Scientist: How does a binder grip a mostly helical surface where hydrophobic side chains lie among polar and acidic ones? The target is the Mycobacterium copper chaperone CopZ, and the design is a 92-residue minibinder.

Target: MTTTILTLPGISSQMCKPAIEGIVAAIEGVAAVDVDVPAKTVTIIHRDNAARLVEAIEEEGFHVADTKMTANSTEVAIELSDYAI

Starting binder: SEEEQRRELERFLEGVERPAVRREKIERYAGSAEAVEAMAEVLRRMSAEELREIARRLERVIERDRPEMSEEEYDFLKPALIFVRELIKRRQ

Modelled complex:
Amino acid sequence: MTTTILTLPGISSQMCKPAIEGIVAAIEGVAAVDVDVPAKTVTIIHRDNAARLVEAIEEEGFHVADTKMTANSTEVAIELSDYAI
Amino acid sequence: SEEEQRRELERFLEGVERPAVRREKIERYAGSAEAVEAMAEVLRRMSAEELREIARRLERVIERDRPEMSEEEYDFLKPALIFVRELIKRRQ
């Protein structure tokens, strides 16, 4: 599983959350999706590559300004601090 | 109840169709994740036929009123239409 965090500057209302979650949840291989409206981010836990996620979101008119990916669902524990020892 | 939730949704849709009260109806949901999620749950339980009718109503409102519609109203109604369209696609 991969965790992908997308930044969507066009998220502007609470209604964006169910709309974007609906788009993403319909894509095969998505295990979880969460939209943070104040942060304007979409966090997706999925298998396969992220290209289909970005394409689906942009097809609906949401520009994706940034993509960050990690290798598993416990990604918070994989910070550079462990790596920098 | 589900019947009560469907009636509230119908009142909301009737309200957004009327420019004079549209802002007030949308402001009830503005900034409230809980209120928006409750509306989304009602929509998820509806049939494809019911969802197509709601999509047509939202499309008509946006098409008819976009020139005078505030950004705040549009930023709610357009994502609402997107959500309904995605629900319809999943039922097909």

Colleague: Binder helices 3 and 5 cover the site. V36, F76, P79, A80 and F83 surround target M15, while D75 hydrogen-bonds to a target loop. All structures and outcomes here are computed, not measured, and real binding may differ.

Scientist: True or false: I82→A + K89→N in the binder would boost predicted affinity.

Colleague: False; predicted affinity falls. I82 lies against target A19, I23, E60 and F62, whereas alanine only grazes E60. Uncovering that patch probably hurts, though position 89 also loses its faint touch on E60.

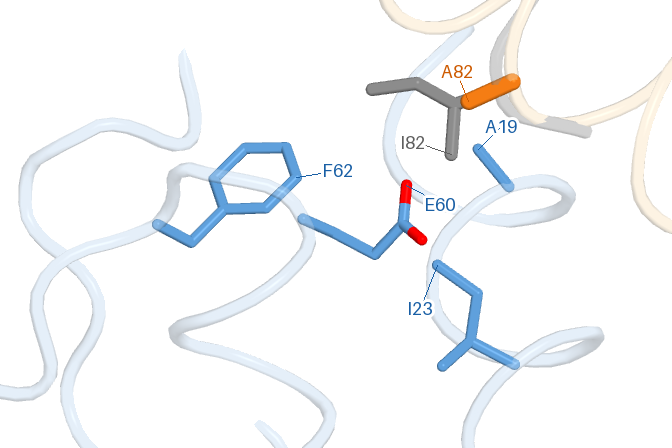
I82→A beside target A19, I23, E60 and F62, with the old side chain gray, the new orange and the target blue. In every panel, a dashed line is a polar contact in that particular model; the text counts only contacts that most of the models share.

Scientist: Would G31→H + M39→F + P79→I + I82→Y leave binding unaffected?

Colleague: No, modelled binding drops. I79 reaches target F62, but Y82 leaves it and hydrogen-bonds to target E60. D75 loses its bonds to target S12 and S13, so the losses may outweigh the gains.

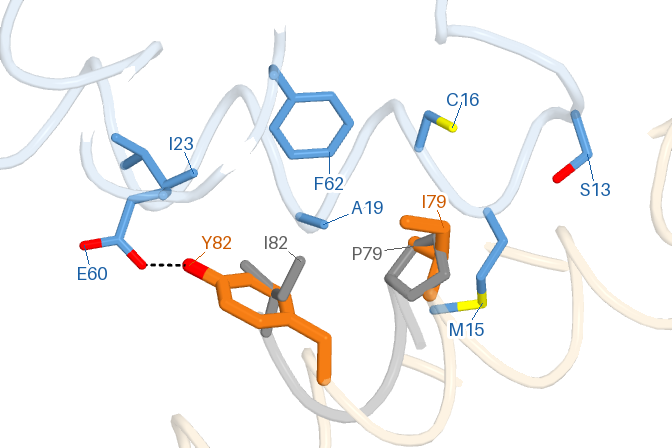
I82→Y + P79→I near target M15, E60 and F62.

Scientist: How does V36→T + F76→Q + E86→N + R90→A affect the bound state?

Colleague: Its predicted stability barely changes, so the baseline stays. Threonine, shaped like valine, keeps the contacts with target Q14, M15 and P18. Q76 trades target M15 for a hydrogen bond to S13, and A90 lets go of target A26.

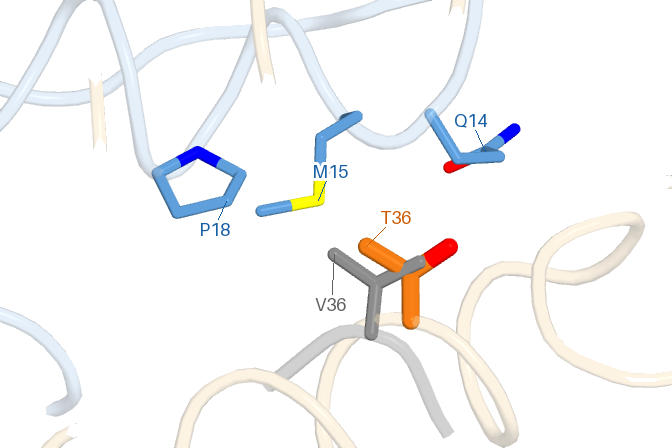
V36→T beside target Q14, M15 and P18.

Scientist: True or false: V36→W + D75→E + F76→R + P79→I would raise computed affinity.

Colleague: False; it is predicted to plunge, with no reliable bound arrangement. Three substitutions alter side chains around target M15, where tryptophan's bulk or arginine's charge may fit badly.

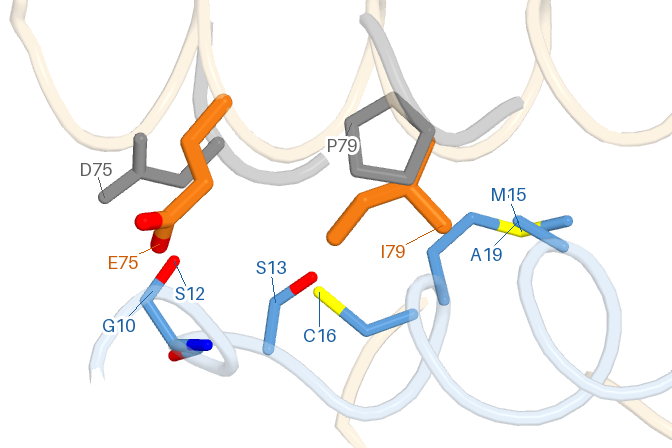
D75→E + P79→I overlaid on the baseline pose, near target S12, M15 and C16.

Scientist: Is binding unchanged by D75→N + P79→S + A80→K + E86→N?

Colleague: No, expected binding drops sharply. S79 and K80 still meet target M15, but a hydroxyl and a charge probably suit its greasy side chain poorly. N75 keeps the bond to target S12 and loses the one to S13.

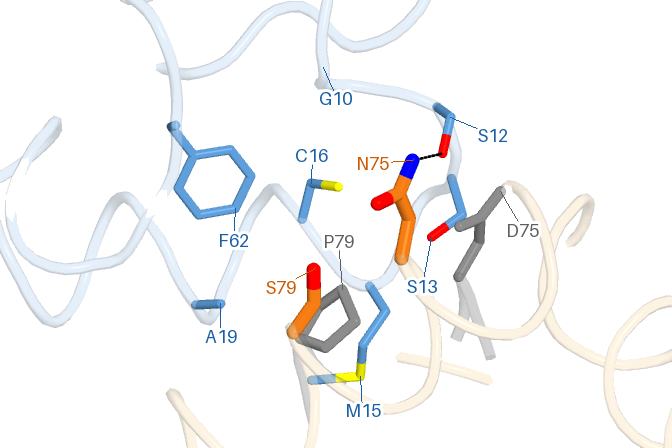
P79→S + D75→N near target S12, S13, M15 and C16.

Scientist: How would you characterise P79→I + F83→W + E86→M + K89→N?

Colleague: The modelled complex is strongly destabilised, and its geometry is uncertain. F83 fits against target M15, P18 and A19, where a larger ring might not, but the other substitutions could also be responsible.

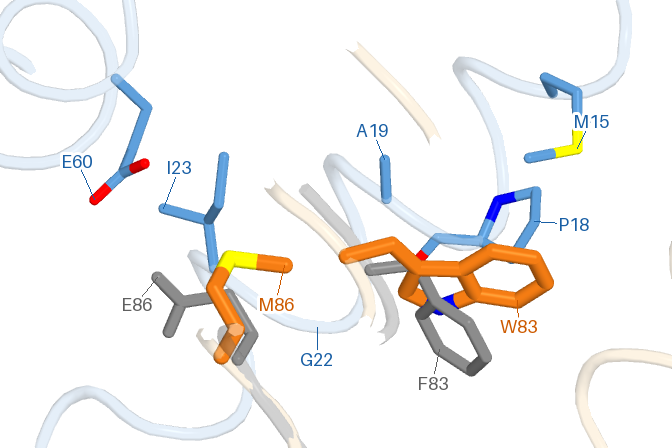
F83→W + E86→M near target M15, P18, A19 and I23.

Scientist: True or false: A40→V + V42→A would increase predicted affinity.

Colleague: True, predicted affinity rises, and this becomes the baseline. On helix 3, A40 only brushes target P18, while valine rests against its ring. Binder A30 also gains a backbone hydrogen bond with target Q14. Position 42 makes no lasting contact, so V40 is the likelier contributor, though it is not isolated.

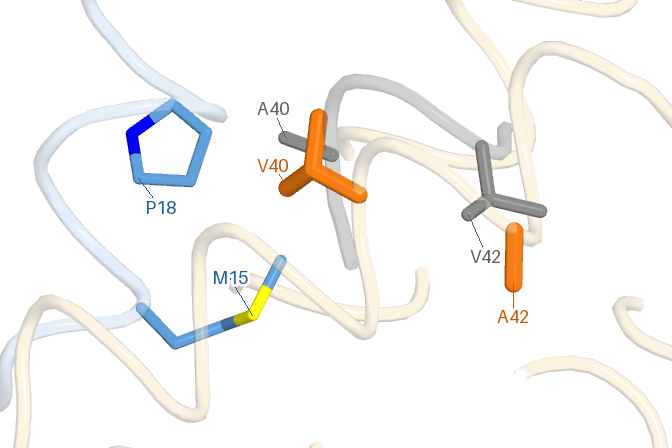
A40→V + V42→A with target M15 and P18.

Scientist: Would V36→A + P79→S + A80→V + I88→L leave binding as it is?

Colleague: No, computed binding falls steeply, with no dependable placement. Positions 36, 79 and 80 all border target M15 in the baseline, and shrinking one while making another polar may undo that enclosure.

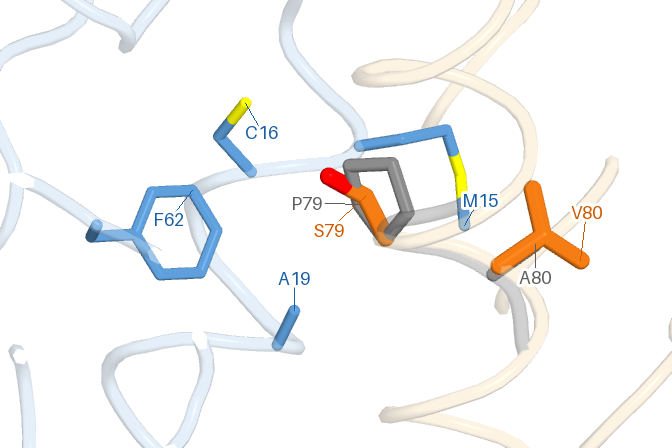
P79→S + A80→V near target M15 and C16.

Scientist: What does G31→L + D75→Q + P79→V + K89→H do to the complex?

Colleague: Its predicted stability is about the same, so the baseline holds. Q75 bonds to the backbone of target G10 instead of S12 and S13. V79 picks up target F62 as I82 loses both F62 and A19, perhaps an even trade.

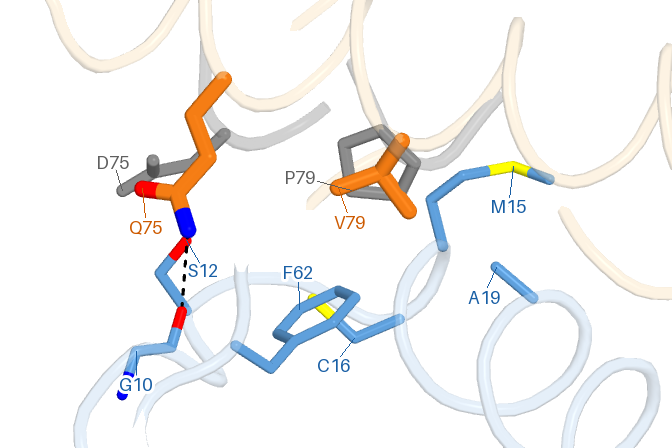
P79→V + D75→Q near target G10, S12, M15 and F62.

Scientist: True or false: L13→I + D75→E + P79→I + E86→F would improve modelled affinity.

Colleague: False; modelled affinity goes down. I79 adds target F62 and F86 adds target G22, but I82 slips off target A19 and I23. E75 also forfeits the loop hydrogen bonds without replacing them, which may tip the balance.

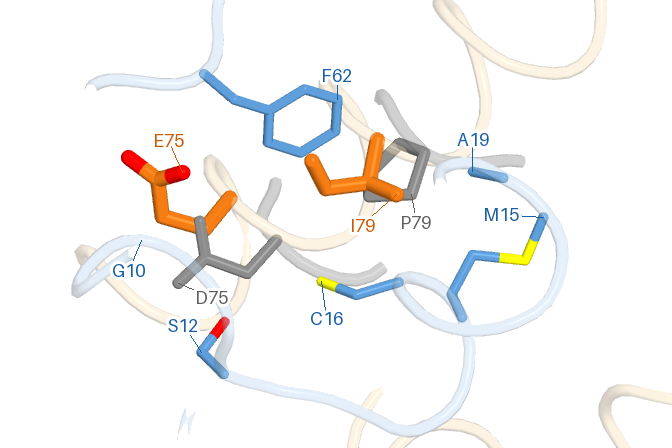
P79→I + D75→E near target G10, S12, M15 and F62.

Scientist: Is binding indifferent to S32→G + F76→S + F83→Q + R90→E?

Colleague: No, predicted binding is far weaker, and no clear complex emerges. Both aromatic rings on target M15 give way to polar groups. An earlier variant tolerates a polar residue at 76, so I suspect F83→Q more.

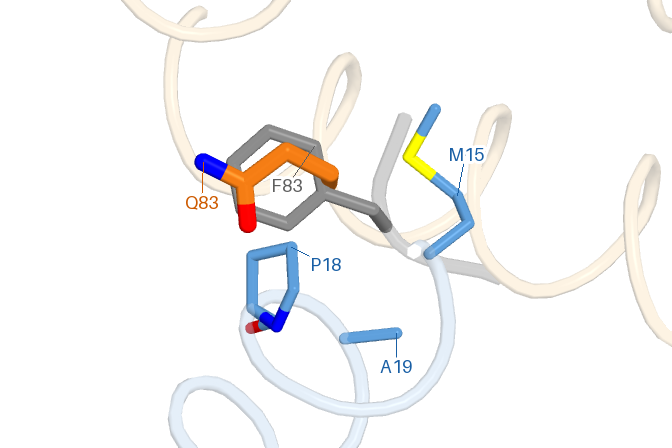
F83→Q beside target M15, P18 and A19.

Scientist: What is the impact of V40→W + R90→Y?

Colleague: The computed bound state is greatly destabilised, leaving the contacts uncertain. Tryptophan may overfill the space valine occupies beside target P18. The arginine that hydrogen-bonds to the backbone of target G22 in the baseline is gone too.

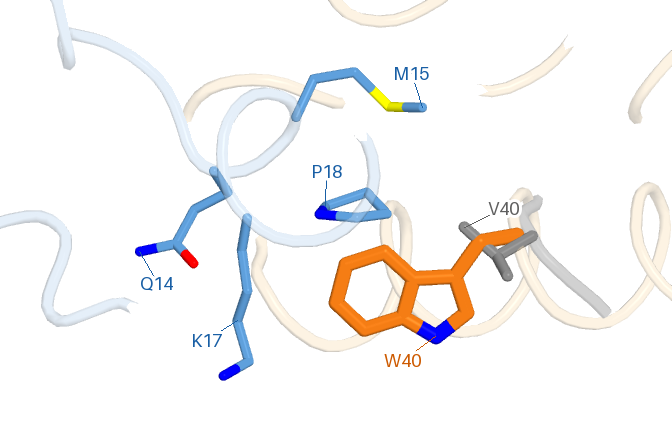
V40→W near target Q14, M15, K17 and P18.

Scientist: True or false: Y29→F + S32→E + V36→A + F83→I would strengthen predicted binding.

Colleague: False; predicted binding weakens greatly, and the binder has no settled position. V36 and F83 both cover target M15 and P18, so smaller side chains plausibly leave gaps.

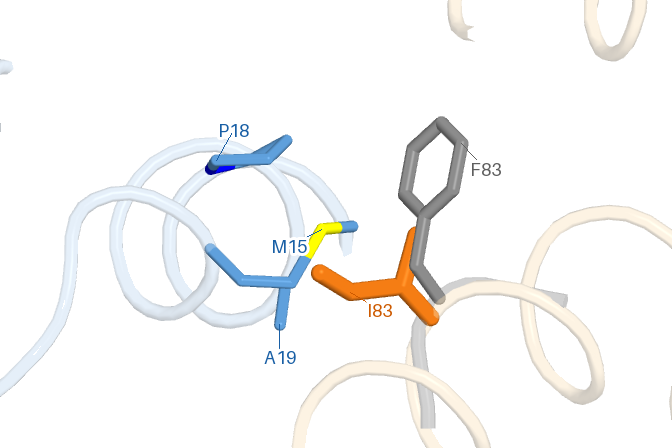
F83→I overlaid on the baseline pose, beside target M15, P18 and A19.

Scientist: Would V36→W + F83→V leave affinity level?

Colleague: No, expected affinity drops a long way, again without a trustworthy structure. Both replacements are hydrophobic, which suggests that shape matters around target M15 and P18 as well as greasiness.

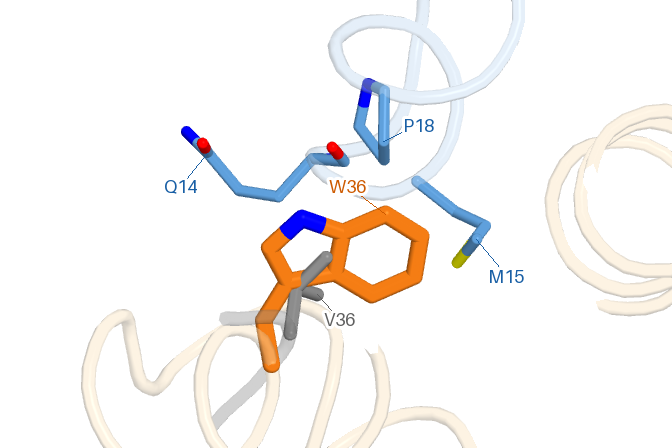
V36→W overlaid on the baseline pose, beside target Q14, M15 and P18.

Scientist: How does the complex respond to E8→R + G15→A + D75→G + E86→R?

Colleague: It is predicted to be stabilised, and all four substitutions enter the baseline. R86 touches target G22 instead of I23, and the like-charge pairing with target E60 disappears. That may help, though other variants remove this acid without a net gain. G75 loses target S12 but keeps the backbone bond to S13. Binder R8 and A15 sit off the interface in helix 1, where alanine may steady the helix.

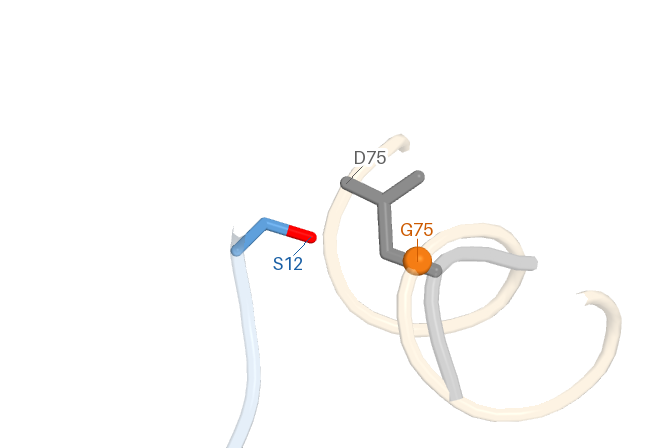
D75→G beside target S12.

Scientist: True or false: E24→A + R91→A would boost computed affinity.

Colleague: False; computed affinity stays roughly level, and the pair is not adopted. These positions, on helices 2 and 5, have no lasting target contact before or after.

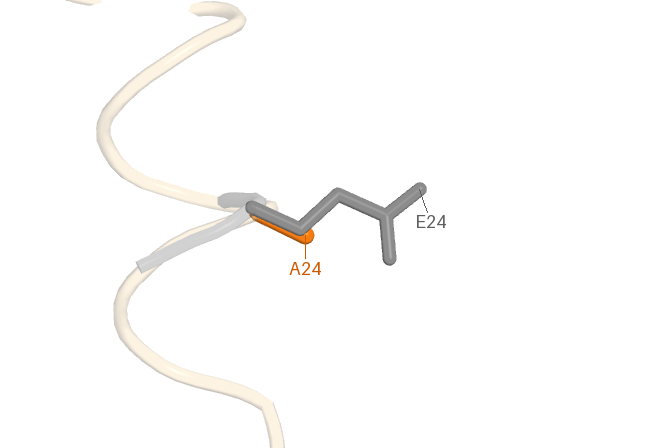
E24→A, with no target residue close enough to draw.

Scientist: Is it true that A48→L + A80→L + R91→A would leave binding unaffected?

Colleague: No, predicted binding rises, and all three are kept. L80 touches target M15 as alanine does, but its larger nonpolar surface may enclose it better. Positions 48 and 91 make no steady target contact, though they could act through the fold.

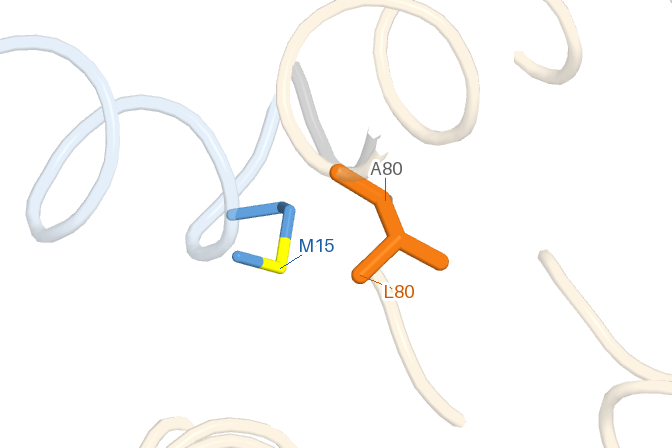
A80→L beside target M15.

Scientist: Which design is best overall?

Colleague: That one, predicted to bind far better than the start. It carries E8→R + G15→A + A40→V + V42→A + A48→L + D75→G + A80→L + E86→R + R91→A, and its interface is modelled with confidence.

Final binder: SEEEQRRRLERFLEAVERPAVRREKIERYAGSAEAVEAMVEALRRMSLEELREIARRLERVIERDRPEMSEEEYGFLKPLLIFVRRLIKRAQ

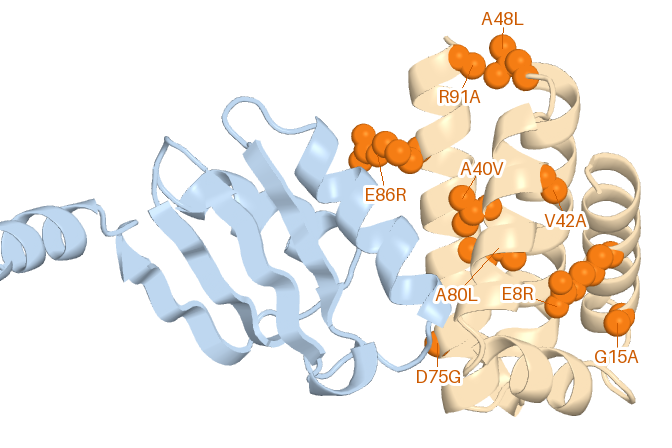
The final complex, with the target pale blue, the binder pale orange and side chains that differ from the start as orange spheres.

Scientist: So what does this target want from a binder?

Colleague: The predictions favour a fitted nonpolar cradle around target M15 and P18: valine-sized side chains at binder positions 36 and 40, proline at 79, leucine at 80 and phenylalanine at 83. I82 covers the neighbouring patch, and backbone hydrogen bonds hold target S13 and Q14. Binder positions 75 and 76 allow some variety, and arginine at 86 avoids an acid near target E60.

The predictions disfavour variants with tryptophan at 36, 40 or 83, smaller residues at 36, 82 or 83, tyrosine at 82, serine or isoleucine at 79, or lysine at 80. Because the substitutions come in groups, each of these preferences is an inference.